# Fitting a minibinder to a competence regulator

A tryptophan, with an arginine next door, stands out at this site on the regulator of competence-specific genes from Comamonadaceae. The site also offers leucines, histidines, an aspartate and a proline-rich loop.

Target: MTPPPASLPGLDPLARHMLARAGIHSLQELRALGSVEAYVRAQAANVHVGLPLLWSLEAVLTGQPWRQVEREHRARLLRALACTPRQACARTSKTIAARA

Starting 93-residue minibinder: NNEENEEEEEEEEEEEYEKKQTRKLLAFLRKILKSLKSGKMSEKKLEKLAEKYEENDPFGAYFIYQIKDKLKKSVKAAAEFAKFLIKELEKEQ

Predicted starting complex, target first:
């Protein structure tokens, strides 16, 4: 199967848009940050970012289906997310990182 | 010279693929919005649409699950969110 020619293969255009707003434009950059840090940055740069993005980011990095990520890695990823420091930004309203 | 042409062709293919992917997603979102406005959308239908979308991109269905979450609150919330997503993607055009 030929992989599609995309800068962030395995992510839909909306997810790629959200990452681009956060300064993440390549798989190499995503790999360097990891799914949790990339998700935190996406939340800081966008409104309406939810946990399905986190599952999708981890899925891309591990080659696993996102449903397997949610089923098998949810607790680990949420724990890592809770331990990740966040900067307050001008747009960090009540956008719902707190439910992670 | 051939290496430069191959890199340019690869970058052009990548851009065309991503633009085509974006146009497909826009059409898909507009269809979802129409169904929401007509009262014909449900969480179960959204889950089925997510499954169909994942046949082509098993790692990405982010937007469908967010629309489904908004639909739990109201059709209006889901429709407003779908409109937001469409506007965001139109900025990429």
């Amino acid at each position: 199967m030929t992989p599609p020619p995309a800068s962030l293969p395995g992510l839909d255009p909306l997810a790629r848009h959200m990452l681009a707003r956060a300064g993440i434009h390549s798989l190499q950059e995503l790999r360097a940050l990891g799914s949790v840090e990339a998700y935190v940055r996406a939340q800081a740069a966008n409104v309406h970012v939810g946990l399905p993005l986190l599952w999708s980011l981890e899925a891309v990095l591990t080659g696993q289906p996102w449903r397997q990520v949610e089923r098998e890695h949810r607790a680990r990823l949420l724990r890592a997310l809770a331990c990740t420091p966040r900067q307050a930004c001008a747009r960090t309203s009540k956008t719902i990182a707190a439910r992670a | 010279n051939n290496e430069e042409n191959e890199e340019e062709e690869e970058e052009e293919e990548e851009e065309e693929y991503e633009k085509k992917q974006t146009r497909k997603l826009l059409a898909f979102l507009r269809k979802i919005l129409k169904s929401l406005k007509s009262g014909k959308m449900s969480e179960k239908k959204l889950e089925k649409l997510a499954e169909k979308y994942e046949e082509n991109d098993p790692f990405g269905a982010y937007f469908i699950y967010q629309i489904k979450d908004k639909l739990k609150k109201s059709v209006k919330a889901a429709a407003e969110f779908a409109k937001f997503l469409i506007k965001e993607l139109e900025k990429e055009q």

All structures here, and all verdicts on binding, are computed rather than measured. Each mutant is compared with the template, the best design so far. Mutations come in groups, so individual explanations are inferences. Residues are the binder's unless assigned to the target.

## Glu14Leu, Tyr53Val, Phe59Asn, Tyr65Arg

Q: Would this mutant be preferred over the template?

A: No, the template is predicted to bind far better. Its Phe59 rests against target Gly10 and Val60, and Tyr65 against target Trp66. Both rings go, and the mutant cannot be placed reliably.

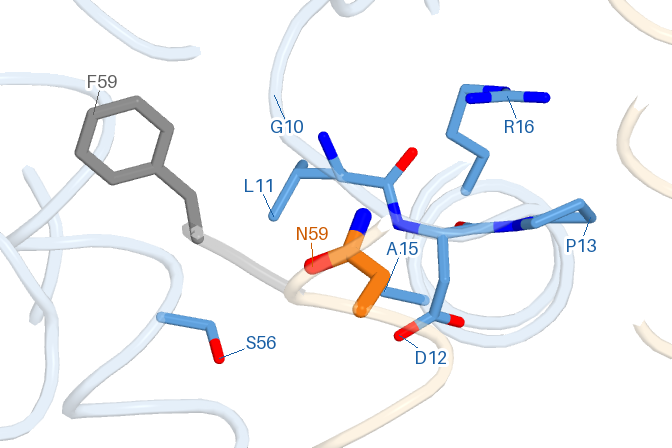
Phe59Asn near target Gly10, Asp12 and Ser56, with the old side chain gray, the new orange and target residues blue. The close-ups each come from a single predicted structure, whose polar contacts are dashed; the text counts only contacts that most of the models share.

## Gln21Ile, Leu25Met, Gly60Ser, Tyr62Ser

Q: I'm curious: does this set hold the target more firmly?

A: No, far less firmly in the prediction. Tyr62 covers target Pro52 and Leu53 and hydrogen-bonds to the target's His48 backbone. Serine probably lacks that reach, though no trustworthy structure emerges.

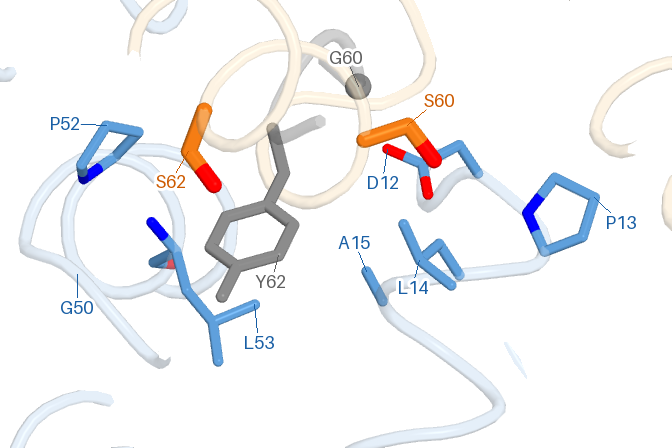
Tyr62Ser and Gly60Ser near target Asp12, Pro52 and Leu53.

## Tyr17Lys, Gln21Arg, Phe59Met, Phe81Ser

Q: I'm worried these might wreck binding. Should I be?

A: Yes, binding is predicted to worsen sharply, with no settled pose. Arg21 may repel Gln21's former partner, target Arg16, while Ser81 removes a ring from beside target His48.

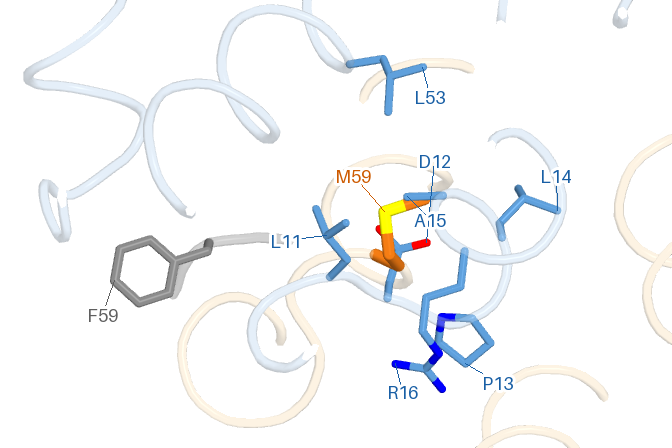
Phe59Met near target Asp12, Leu14 and Leu53.

## Glu13Gln, Glu54Asn, Gly60Ala, Glu92Arg

Q: Can I order this without worrying about losing binding?

A: No, predicted binding drops. Neutral asparagine cannot keep Glu54's salt bridge to target Arg67, and Glu92, which hydrogen-bonds to target His17, reverses charge. The new contacts are uncertain.

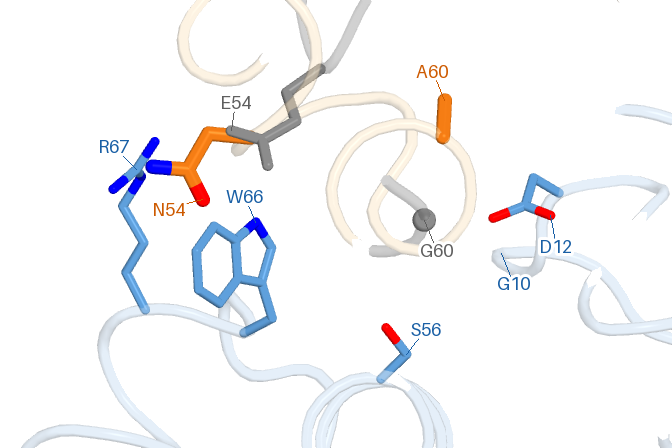
Glu54Asn and Gly60Ala near target Asp12, Trp66 and Arg67.

## Glu14Leu, Tyr17His, Leu25Tyr, Glu92Gly

Q: Quick sanity check: gain, loss, or wash?

A: A large predicted loss, without a dependable pose. Leu25, on helix 1, nestles against target Pro13 and Leu14, where tyrosine may be too bulky. Gly92 has no side chain to offer target His17.

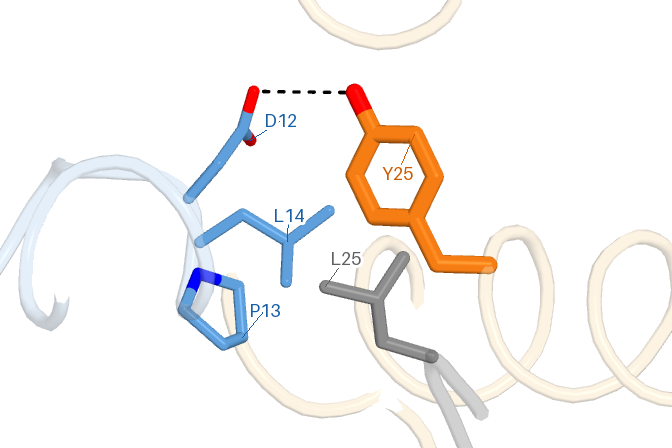
Leu25Tyr near target Pro13 and Leu14.

## Glu15Arg, Glu55Asp, Asp57Ser, Phe59Asn

Q: Is binding preserved in this mutant?

A: Preserved and greatly improved, the model predicts. The binder shifts, and Asn59 on helix 3 trades phenylalanine's contacts for hydrogen bonds to target Asp12, Ser56 and the Leu53 backbone. Ser57 settles against target Asp12, plausibly relieving repulsion between two acids. Previously idle position 55 forms a salt bridge with target Arg67, while Arg15 only grazes the target.

Asn59 also appears in the first mutant, so any benefit seems to depend on its company. All four mutations enter the template.

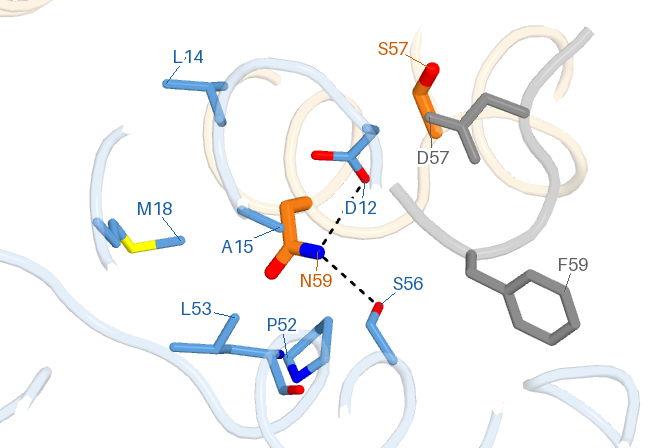
Phe59Asn and Asp57Ser near target Asp12, Leu53 and Ser56.

## Gln21Asp, Phe63Trp, Glu88Asp, Glu92Pro

Q: Would this mutant engage the target better than the template?

A: No, the prediction strongly favors the template. In a shifted pose, the larger Trp63 reaches target Asp12 but gives up target Met18 and His48. Positions 88 and 92 release target His17. A salt bridge from Asp21 to target Arg16 apparently cannot compensate.

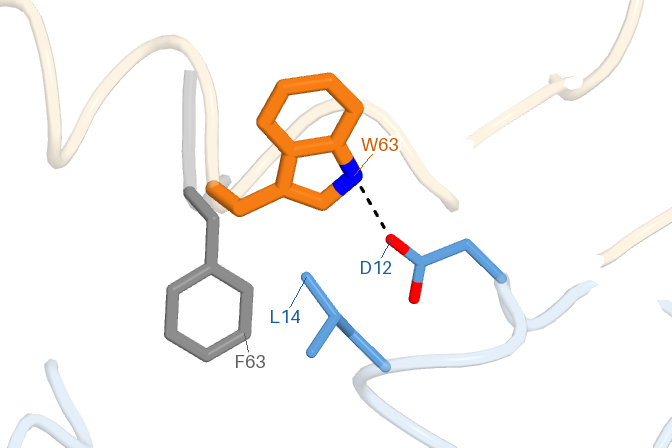
Phe63Trp near target Asp12 and Leu14.

## Glu14Phe, Asn59Ile, Phe84Gln, Glu92Leu

Q: Any insight on whether these tighten the grip?

A: They loosen it greatly in the model. Ile59 keeps the hydrophobic neighbors but loses all of asparagine's hydrogen bonds, a likely cost. The binder shifts, and Gln84 scarcely reaches target His48.

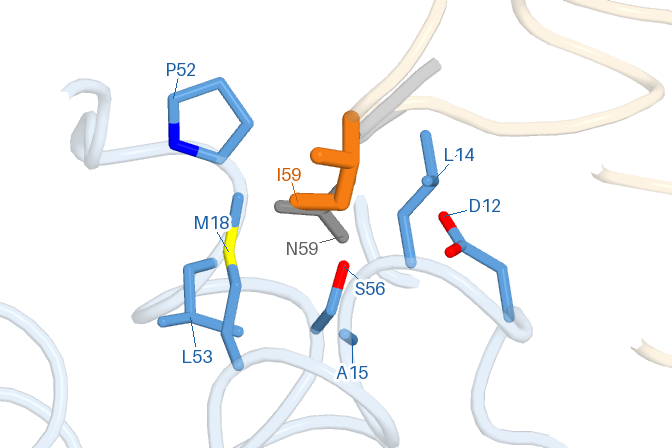
Asn59Ile near target Asp12, Met18 and Ser56.

## Arg15His, Asp55Tyr, Asn56Ala, Glu88Ile

Q: Should I fear for binding here?

A: Yes, a steep decline is predicted. Removing two acids breaks the salt bridges from Asp55 to target Arg67 and from Glu88 to target Arg21. Tyr55 finds no steady partner, and Ile88 merely leans on target His17.

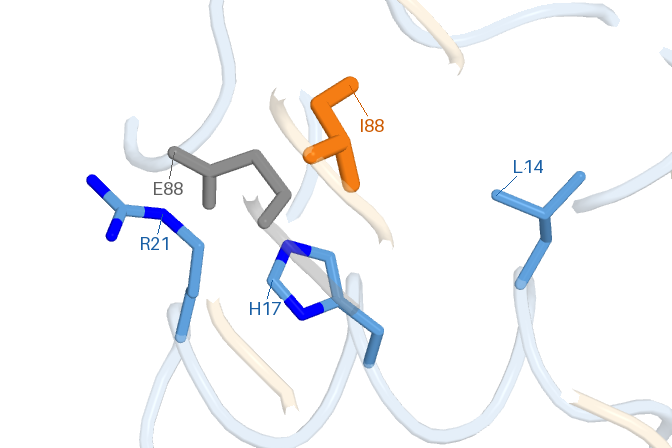
Glu88Ile near target His17 and Arg21.

## Glu54Lys, Asp55Lys, Asn59Phe, Leu89Val

Q: Is this one safe to order?

A: No, expected binding plunges, and no reliable pose emerges. Two lysines replace the acids facing target Arg67, probably turning attraction into repulsion, and phenylalanine cannot make Asn59's side-chain hydrogen bonds.

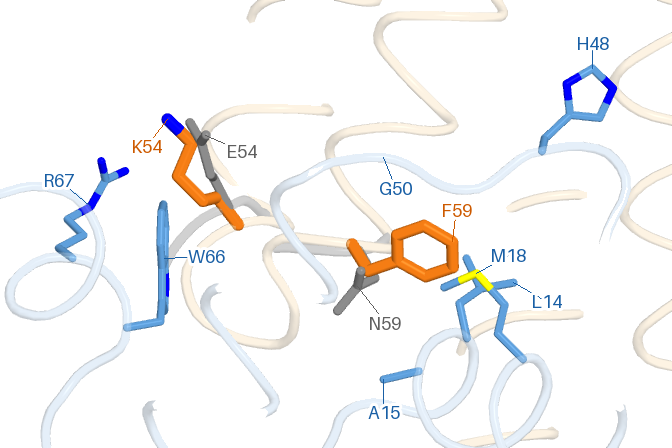
Asn59Phe and Glu54Lys near target Met18, Trp66 and Arg67.

## Glu18Leu, Glu54Leu, Pro58Ala, Phe84Leu

Q: Gain, loss, or wash?

A: A heavy computed loss, with the placement unresolved. Leucines cannot reproduce the salt bridges from Glu18 to target Arg16 and from Glu54 to target Arg67. Pro58's ring, which rests on target Trp66, also goes.

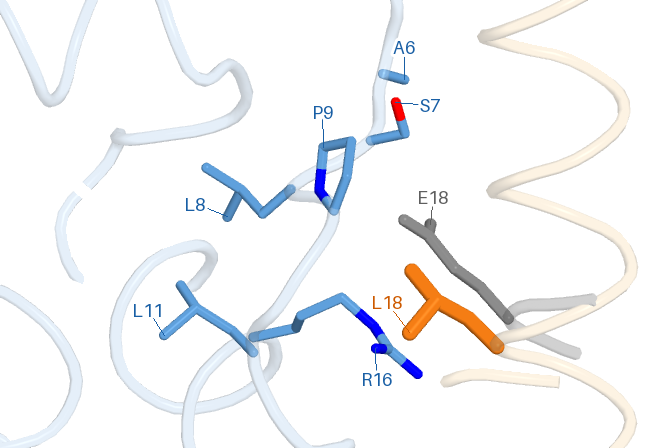
Glu18Leu near target Ser7, Leu8 and Arg16.

## Gly60Ile, Phe84Ser, Glu88Asp, Lys91Glu

Q: Does binding survive these mutations?

A: It survives and is predicted to improve. Glu91 turns a like-charge encounter with target Arg21 into a salt bridge. The shorter Asp88 keeps its own bridge to that arginine and swaps target His17 for hydrogen bonds to the backbone of target Val47 and His48. Ser84 hydrogen-bonds to target His48 where phenylalanine only packed, and Ile60 adds hydrophobic contact with target Leu14. This becomes the template.

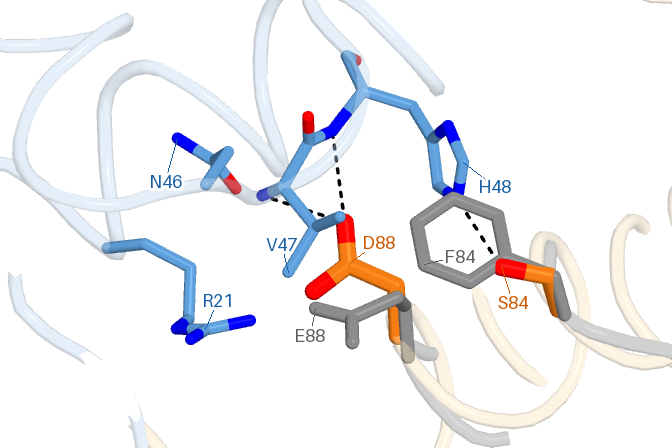
Glu88Asp and Phe84Ser near target Arg21, Val47 and His48.

## Glu14Ser, Ser84Gly, Leu85Ala, Glu91Asp

Q: Is this mutant preferable to the template?

A: No, the template has better predicted binding. Every side chain shortens and seems to fall out of reach: position 14 loses target Pro5 and Ser7, positions 84 and 85 lose target His48, and 91 loses target Arg21.

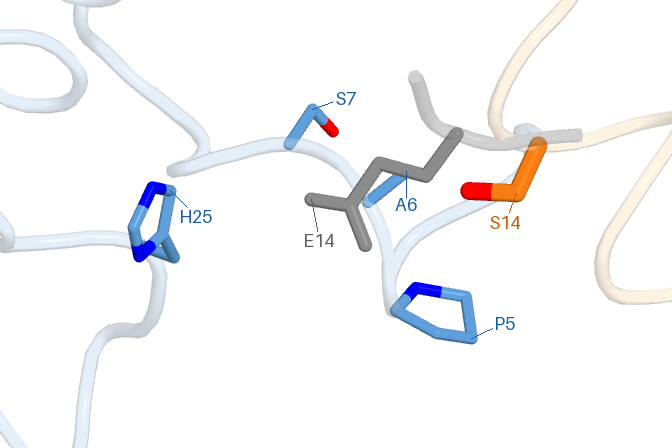
Glu14Ser near target Pro5, Ala6 and Ser7.

## Glu10Arg, Glu13Asp, Glu14Arg, Asp55Leu

Q: I wonder, is the target bound more firmly?

A: No, less firmly, by prediction. The binder shifts, with Leu55 touching target Pro13 where aspartate engaged target Trp66 and Arg67. Arg14 lies along the target's proline-rich loop but lacks glutamate's hydrogen bond. Positions 10 and 13 make no lasting contact.

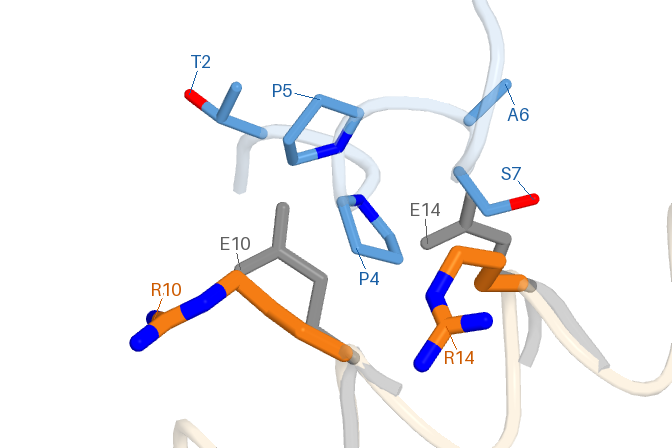
Glu14Arg and Glu10Arg near target Pro4, Ala6 and Ser7.

## Glu10Ser, Asn59Asp, Tyr62Phe, Phe63Leu

Q: Could these wreck binding?

A: Yes, modelled binding worsens greatly. Asp59 keeps asparagine's shape and several hydrogen bonds, but puts a negative charge beside target Asp12, the likeliest problem. Phe62 retains tyrosine's packing, while Leu63 loses target His48.

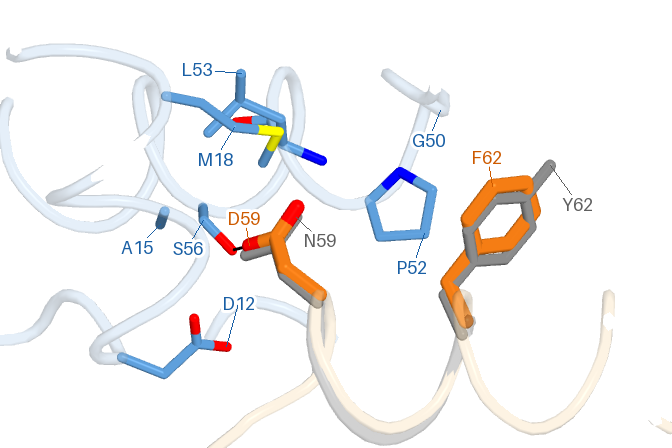
Asn59Asp and Tyr62Phe near target Asp12, Pro52 and Ser56.

## Tyr17Asn, Pro58Ile, Asn59Met, Gln93Asn

Q: Can I order this and count on keeping binding?

A: No, a large drop is expected. Met59 occupies asparagine's niche without its side-chain hydrogen bonds, suggesting that filling the space is insufficient. Asn17 also gives up tyrosine's contact with target Pro4 and Pro5.

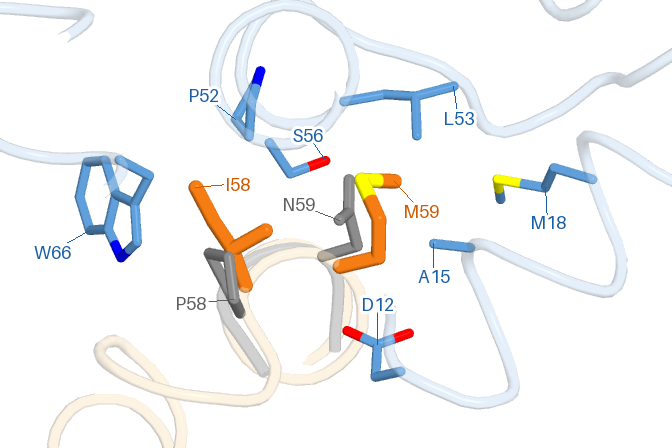
Asn59Met and Pro58Ile near target Asp12, Ser56 and Trp66.

## Glu18Asp, Phe63Leu, Glu91Arg, Glu92Asp

Q: A quick check: gain, loss, or wash?

A: A predicted wash, so the template stays. Asp18 still pairs with target Arg16, and Leu63 still touches target Leu14. Arg91 forfeits the salt bridge to target Arg21, but Asp92 forms one, perhaps compensating.

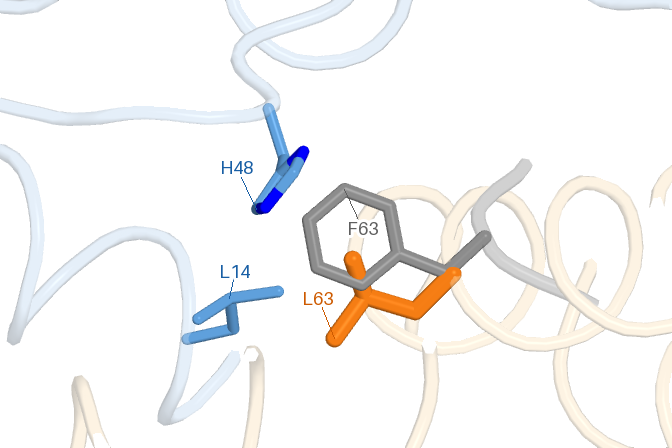
Phe63Leu near target Leu14 and His48.

## Glu10Asp, Glu14Gln, Ser84Phe, Asp88Asn

Q: Is binding preserved here?

A: No, computed binding is reduced. Neutral Asn88 exchanges the bridge to target Arg21 and the bonds to the target's backbone for a hydrogen bond to target His17. Phe84 meets target Val47 but loses serine's bond to target His48.

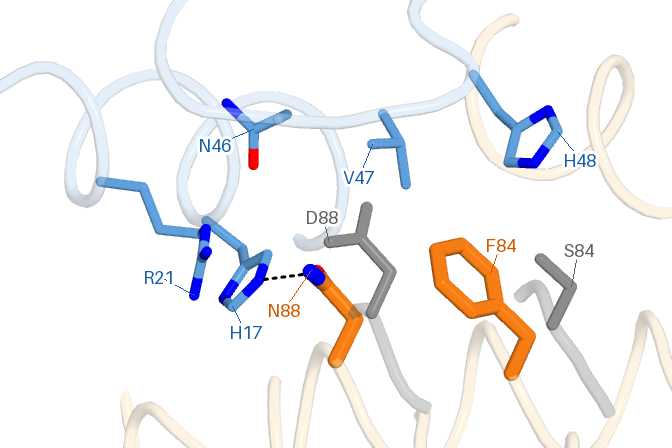
Asp88Asn and Ser84Phe near target His17, Arg21 and His48.

## What this target wants

The best design carries Glu15Arg, Glu55Asp, Asp57Ser, Phe59Asn, Gly60Ile, Phe84Ser, Glu88Asp and Lys91Glu. Its interface is confidently modelled, and it is predicted to bind far better than the start.

Final sequence: NNEENEEEEEEEEEREYEKKQTRKLLAFLRKILKSLKSGKMSEKKLEKLAEKYEDNSPNIAYFIYQIKDKLKKSVKAAAEFAKSLIKDLEEEQ

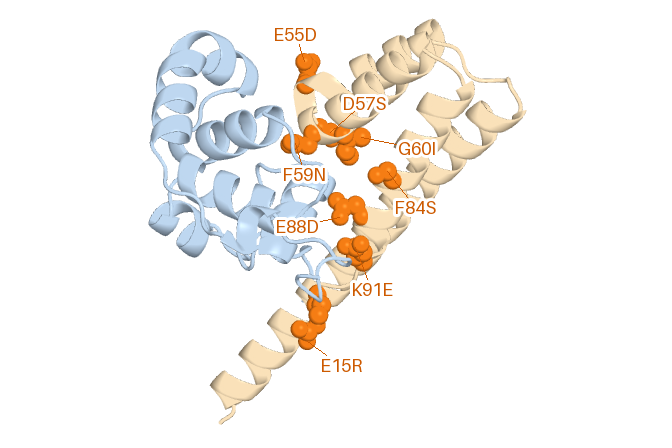
The final complex, with the target pale blue, the binder pale orange and mutated side chains as orange spheres.

The predictions favor a neutral, polar center: Asn59 bonding to target Asp12 and Ser56, with Ser57 alongside. Around it they favor hydrophobic packing, with Leu25, Ile60 and Phe63 on target Leu14, Tyr62 on target Pro52, and Pro58 on target Trp66. Phe81, Ser84 and Leu85 hold target His48. The target's arginines are best met by acids: binder positions 54 and 55 for Arg67, 18 for Arg16, and 88 plus 91 (or perhaps 92) for Arg21.

The predictions disfavor mutants that replace Asn59 with a hydrophobic or acidic residue, strip those acids without a nearby substitute, or trim side chains out of reach. None of these changes was tested alone.